Scientist: How does a binder grip a site that combines an exposed strand edge with a helix that is greasy at one end and acidic at the other? The target is a putative pterin-4-alpha-carbinolamine dehydratase.

Target: MAEINAQELKQKHCVPCEGGVPKVDRPAAERLLKELPGWELASDGNLIRRKWTVKNFVAGMNFLSKVADVAEAEQHHPDIHLTGYRNVSVELMTHAIGGLSENDFILAAKINDLPVETKK

Starting 71-residue minibinder: GRAPFRYRVEIRYRGRTVTRTLSDDASEVRFDAGFSLRITLRRENGRLRLEFQPEGDADDPSLSVSFRRLN

Predicted starting complex, target first:
Amino acid sequence: MAEINAQELKQKHCVPCEGGVPKVDRPAAERLLKELPGWELASDGNLIRRKWTVKNFVAGMNFLSKVADVAEAEQHHPDIHLTGYRNVSVELMTHAIGGLSENDFILAAKINDLPVETKK
Amino acid sequence: GRAPFRYRVEIRYRGRTVTRTLSDDASEVRFDAGFSLRITLRRENGRLRLEFQPEGDADDPSLSVSFRRLN
């Protein structure tokens, strides 16, 4: 897997992942995550997650709407949680392979580019 | 072929819980228990968009909304 920066990731587009692509292993995931501030690898190495504390519930809903728009455009969809009215969690994995694909990192990079009203 | 778009949506507020499937065939989830929330999927230019319509004071620590991808 070639070295890639955040700008290059967010310019790529997700492709259908139908079980024929190799999983991104832990060393490769950790290299990619150096380019993706705020995203963490789950302990089993099979998903990435980022959390935000947003200003209020409306700010959270506005952000989730933008995340959903990007996910629909890329045809790759995260799990999303809003708890305590302002704590957002986004989780990315590729169900077809039971782990991480390049799509998860592409989407993470695009999500990092979205405006969000955080609590300072 | 892409798989059907489906989410399991769960809304919790002050001990009350609503769980529904959100999909092309079931494009709306409503919650109304002192605080009101309507979540809709709307097709625009062949793409699904997720929209939220809250009413009332939603800044309550007991409020959660979750979307889990089904398949």

Colleague: The binder pairs its last strand with the target's Ile80 to Tyr85 and covers the helix from Phe57 to Glu72. All structures and binding changes here are computed predictions, not measurements.

Scientist: Does the F5R, L48K mutant weaken or strengthen the association?

Colleague: Neither, by prediction, so the start remains the working design. The binder's Arg5 still lies against target His77 and adds a hydrogen bond to it. Binder position 48, however, loses its backbone hydrogen bond to target Glu72, which also loses its salt bridge with binder Arg2. Gains and losses may cancel.

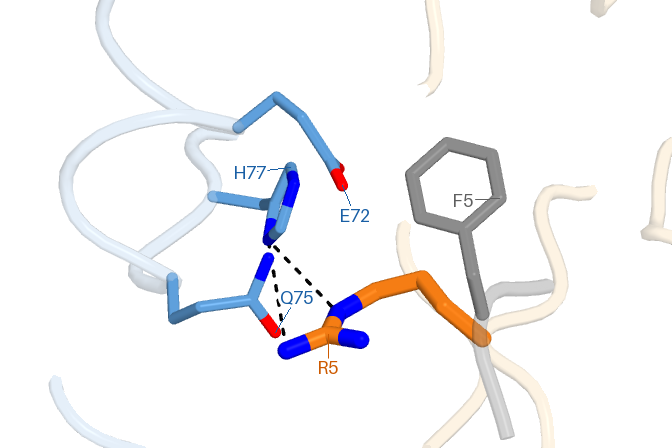
F5R beside target Glu72, Gln75 and His77, with the old side chain gray, the new one orange and target residues blue. Here and below, any dashes link polar atoms that lie close in one sampled model; the text counts only contacts that most of the models share.

Scientist: I'm deciding whether to order R2S, A58D, P61E, V65I. Does it bind better or worse?

Colleague: Worse; predicted binding drops. The binder's Ile65 reaches beyond target Phe57 to Met61 and Leu82, but its Ser2 lets go of target Glu72 and Gln75. The new loop carboxylates sit against target Phe57 and Tyr85, where they may lose water without gaining a countercharge.

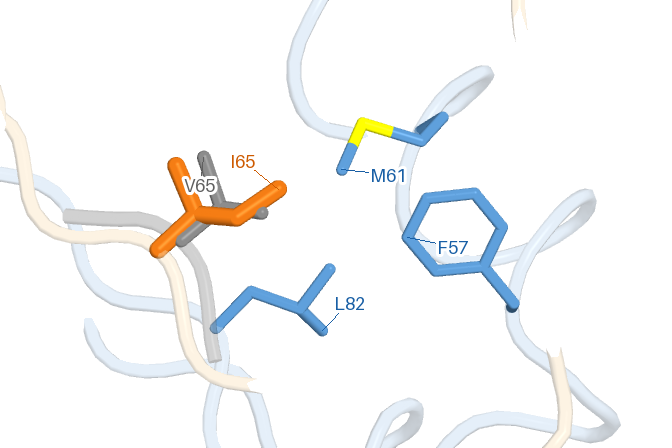
V65I with target Phe57, Met61 and Leu82.

Scientist: Does R49E, F52M, P54D, D60F do anything to binding at all?

Colleague: Yes, it greatly weakens modelled binding. Reversing the charge at binder position 49 removes a salt bridge to target Asp69. The binder's Phe52 rests on target Met61, Leu64 and Ser65, whereas methionine there reaches only Phe57, which binder position 54 no longer touches. The binder's new Phe60 meets target Tyr85, apparently too little compensation.

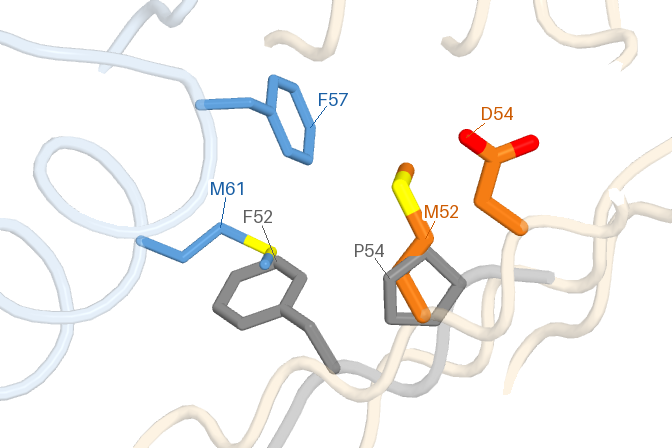
F52M and P54D near target Phe57 and Met61, with the old binder laid onto the new pose.

Scientist: Is the association weaker or stronger with Y7D, L48V, A58V, V65T?

Colleague: Far weaker, as computed. The binder's Tyr7 leans on target His77 and hydrogen-bonds to the Pro78 backbone; aspartate does neither. Binder Thr65 preserves the strand pairing but brings a hydroxyl beside target Phe57, plausibly a poor match. Salt bridges to target Asp69 and Glu72 also disappear.

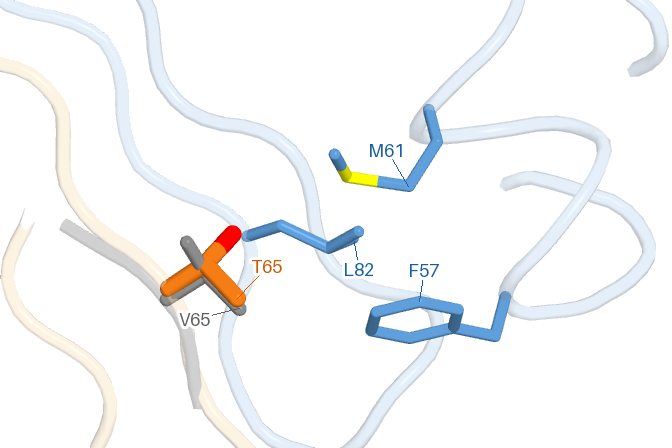
V65T with target Phe57, Met61 and Leu82.

Scientist: If I order Y7L, L48E, R49L, L63M, should I expect better or worse binding?

Colleague: Expect much worse. Binder position 7 again loses its contacts, and position 49 its salt bridge. The binder's Glu48 puts negative charge close to target Glu72, where repulsion is likely. Its Met63 keeps leucine's contacts with target Phe57 and Tyr85, making it a less obvious suspect.

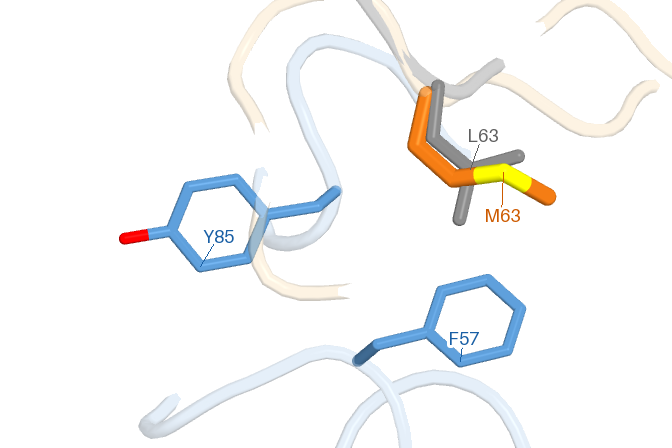
L63M beside target Phe57 and Tyr85.

Scientist: Does R2D, L48F, A58R, S66A affect binding?

Colleague: Yes, it is predicted to weaken it. Target Glu72 loses both the salt bridge from binder position 2 and the backbone hydrogen bond from position 48. The binder's Ala66 touches target His81 but lacks the hydroxyl to hydrogen-bond with it. These polar losses may add up.

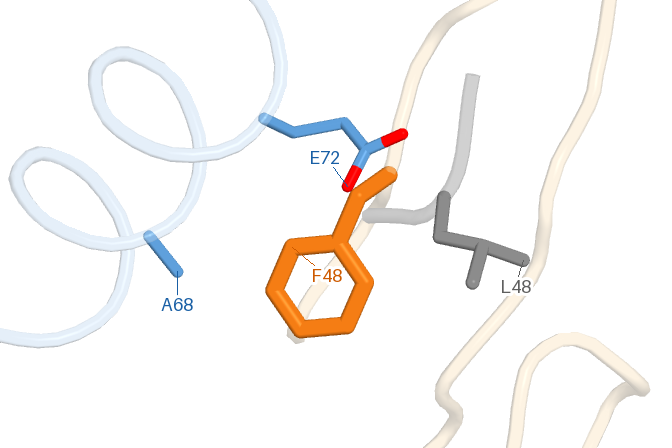
L48F near target Ala68 and Glu72.

Scientist: Does F5I, A58P weaken or strengthen the association?

Colleague: It strengthens the predicted association, and this mutant becomes the working design. The contacts don't explain why: binder Ile5 still meets target His77, and binder Pro58 still meets target Phe57, while the binder's Arg2 salt bridge and Tyr7 hydrogen bond vanish. Proline may steady its loop, but neither substitution can be credited alone.

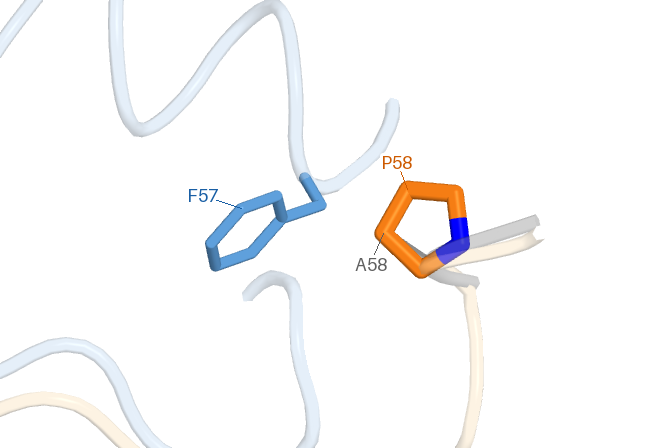
A58P beside target Phe57.

Scientist: I'm considering ordering I5Y, R30V, R49K, P58E on that background. Better or worse?

Colleague: Worse; computed binding drops sharply. The binder's Lys49 keeps arginine's charge but not its hold on target Asp69, and its Glu58 puts a flexible, charged residue against target Phe57. Those changes may outweigh a new hydrogen bond from binder Tyr5 to the target's Gln75 backbone. Binder position 30 has no stable contact either way.

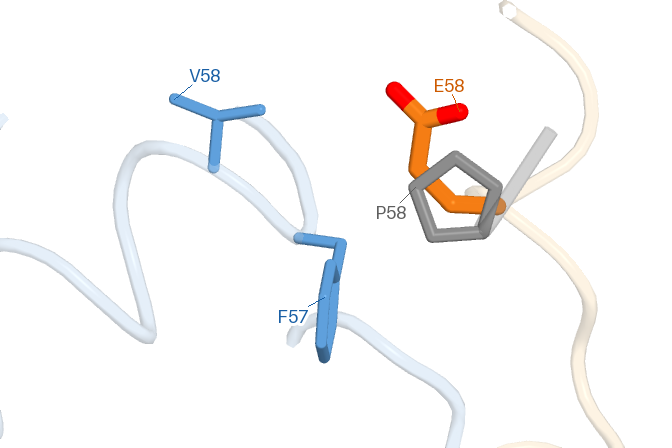
P58E near target Phe57 and Val58.

Scientist: Does Y7T, R47V, L63F, R68E make any difference?

Colleague: Yes, modelled binding is much weaker. Binder position 47 loses target Glu72, and binder Glu68 sets an acid against target Asp79. The binder's Phe63 retains leucine's contacts, but its neighbour Val65 shifts from target Phe57 to Leu82. Both repulsion and crowding could contribute.

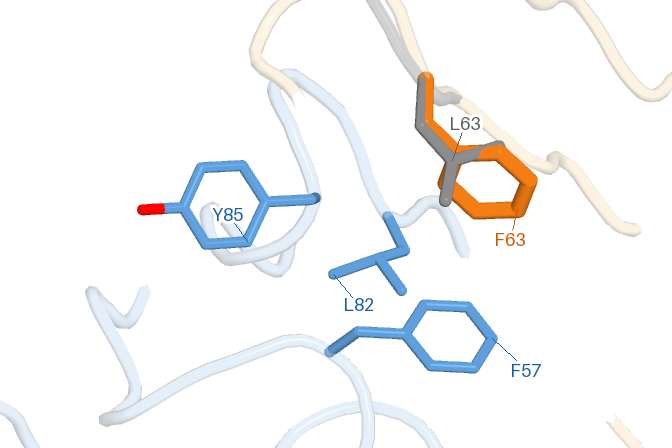
L63F with target Phe57, Leu82 and Tyr85.

Scientist: And V9T, D24S, G34P, P54A: does that weaken or strengthen the association?

Colleague: It strengthens it in the prediction, so all four join the working design. Of these binder positions only 54 touches the target beforehand, and alanine gives up that contact with Phe57. Elsewhere, binder Arg43 gains a salt bridge to target Glu72, binder Arg47 replaces Arg49 at target Asp69, and binder Leu50 replaces Phe52 at target Leu64. The benefit may come indirectly, from the sheet settling differently on the helix.

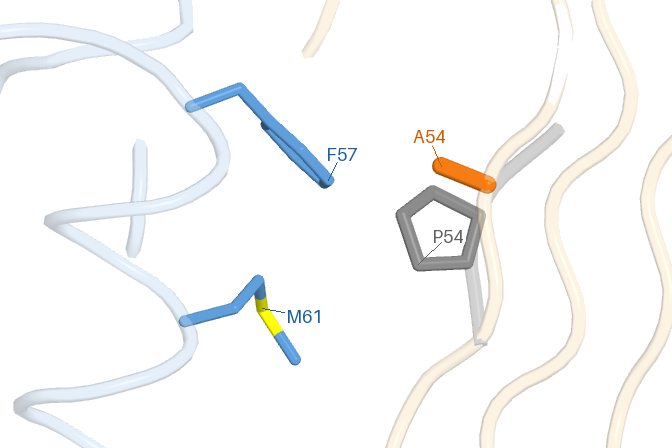
P54A near target Phe57 and Met61.

Scientist: Before I order L48V, L50H, E51K, V65S, does it bind better or worse than that design?

Colleague: Far worse, by prediction. The mutant cannot be placed reliably on the target, so its contacts are unknown. In the working design, binder Leu50 covers target Leu64 and Ala68, and binder Val65 touches target Phe57. Making both polar probably undermines hydrophobic packing.

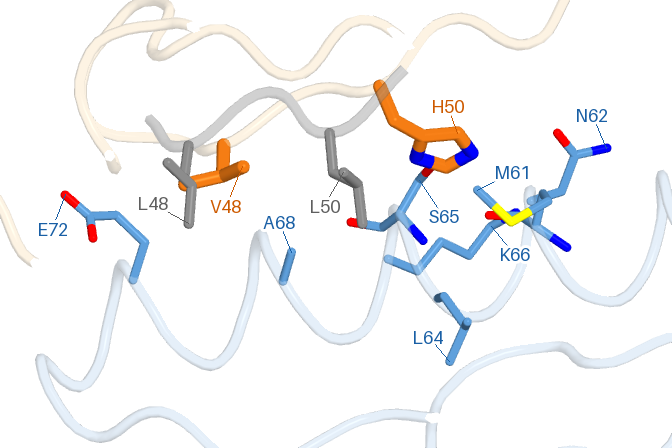
L50H and L48V near target Leu64, Ser65, Ala68 and Eglu72's helix, with the mutant laid onto the earlier design's pose.

Scientist: Does I5Y, L50F, P58D, S66Y change binding at all?

Colleague: Yes, it is expected to weaken it greatly, despite added contacts. Binder Tyr5 hydrogen-bonds to target Gln75, binder Phe50 spreads onto target Met61 and Ser65, and binder Tyr66 reaches target Thr83. The rings may be too bulky, or binder Asp58 may suit target Phe57 poorly; the contacts don't settle it.

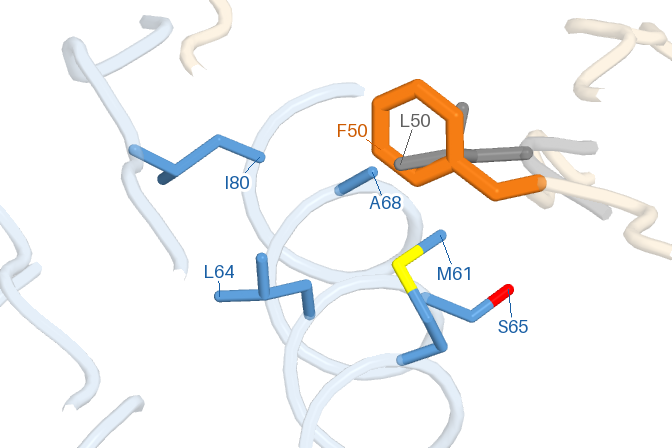
L50F with target Met61, Leu64, Ser65, Ala68 and Ile80.

Scientist: Does L48F, L63F loosen or tighten the association?

Colleague: It loosens the modelled association considerably. Binder position 48 still touches target Glu72. The binder's Phe63 adds contact with target Tyr85, but its Val65 again moves from target Phe57 to Leu82. That recurring shift suggests a ring at 63 disturbs nearby packing, though L48F may share the blame.

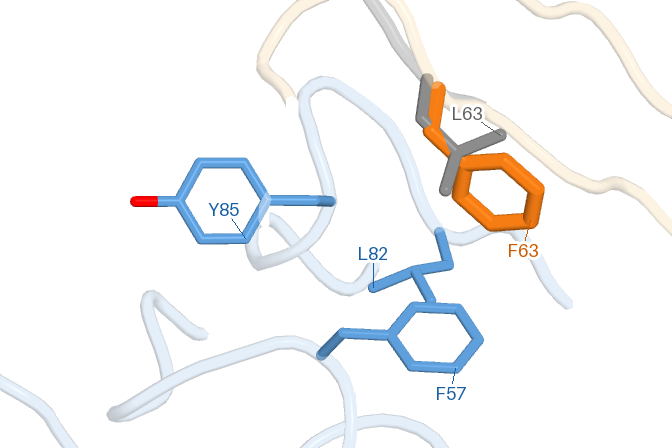
L63F beside target Phe57, Leu82 and Tyr85.

Scientist: Suppose I order L37K, R68G. Better or worse?

Colleague: Worse; predicted binding falls steeply. The binder's Leu37 helps cover target Phe57, and lysine abandons that contact. Its Arg68 lies along target Asp79 and His81, forming a salt bridge with the acid, whereas glycine only grazes Asp79 and may also loosen the strand.

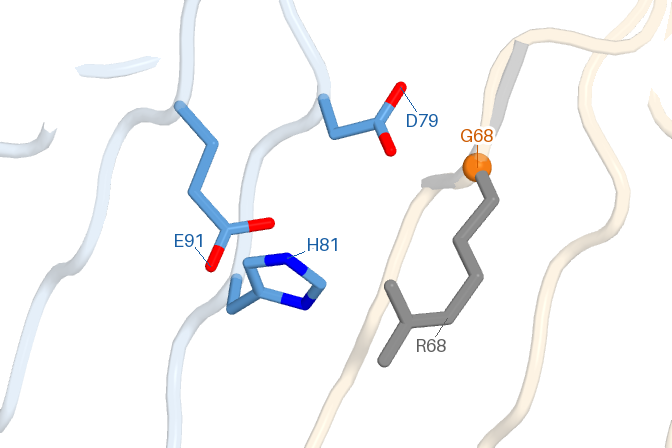
R68G near target Asp79, His81 and Glu91.

Scientist: Does L63I, V65H have any effect?

Colleague: Yes, computed binding weakens greatly. The binder's Ile63 loses target Phe57 and the backbone hydrogen bond to Tyr85, so branching may matter even at equal size. Binder His65 keeps valine's contacts but brings a polar ring into greasy surroundings. Binder Leu50 also loses target Leu64 and Ala68.

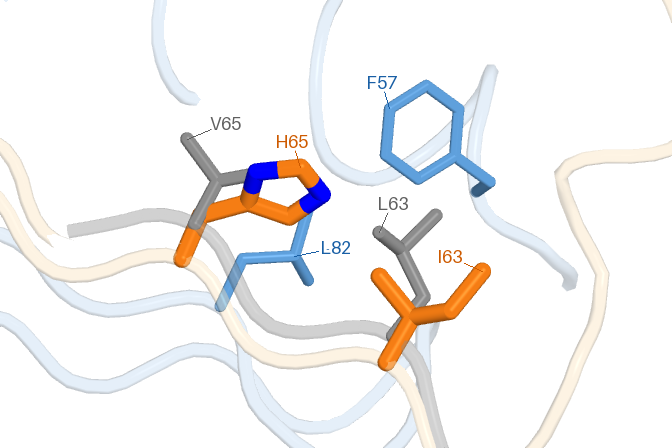
L63I and V65H with target Phe57 and Leu82.

Scientist: Does R2E, L48H weaken or strengthen the association?

Colleague: It weakens it, as modelled. In the working design, binder Arg2 again pairs with target Glu72 and touches Gln75; glutamate does neither. Binder His48 trades packing against target Glu72 for a backbone hydrogen bond. The binder's Arg43 and Arg47 salt bridges go too, and the return of Arg49's apparently cannot compensate.

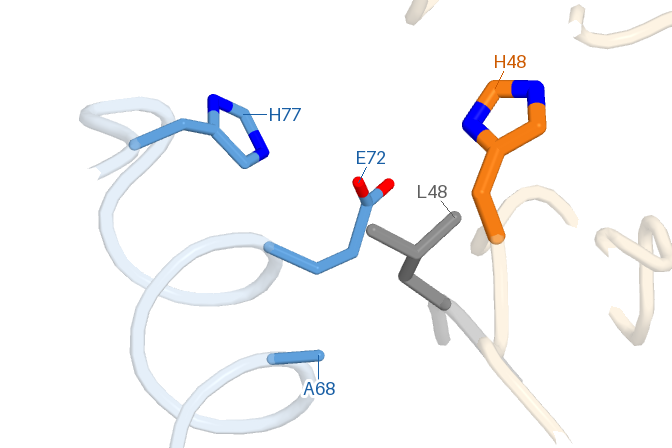
L48H near target Ala68, Glu72 and His77.

Scientist: Which design is best overall?

Colleague: The one carrying F5I, V9T, D24S, G34P, P54A and A58P. It is predicted to bind far better than the start, with a confidently modelled interface.

Its sequence: GRAPIRYRTEIRYRGRTVTRTLSSDASEVRFDAPFSLRITLRRENGRLRLEFQAEGDPDDPSLSVSFRRLN

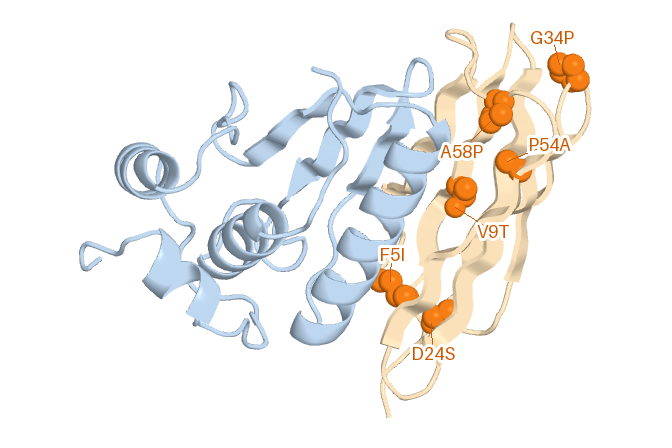
The final complex, with the target pale blue, the binder pale orange and side chains that differ from the start as orange spheres.

Scientist: So what does this target want from a binder?

Colleague: The predictions favor an edge strand, binder residues 63 to 69, paired with the target's backbone, and a nonpolar cover for target Phe57 from binder Leu37, Pro58, Leu63 and Val65. The binder's Leu50 and Phe52 continue that cover along the helix, and its Ile5 meets target His77. Around this core they favor arginines facing acids: binder Arg2 and Arg43 at target Glu72, binder Arg47 at target Asp69, and binder Arg68 at target Asp79.

They disfavor mutants that put charged or polar groups into the cover over target Phe57, acids opposite the target's acids, or aromatic rings at binder positions 50 and 63. Because the substitutions come in groups, these preferences are inferences, but fit appears to matter more than extra contact.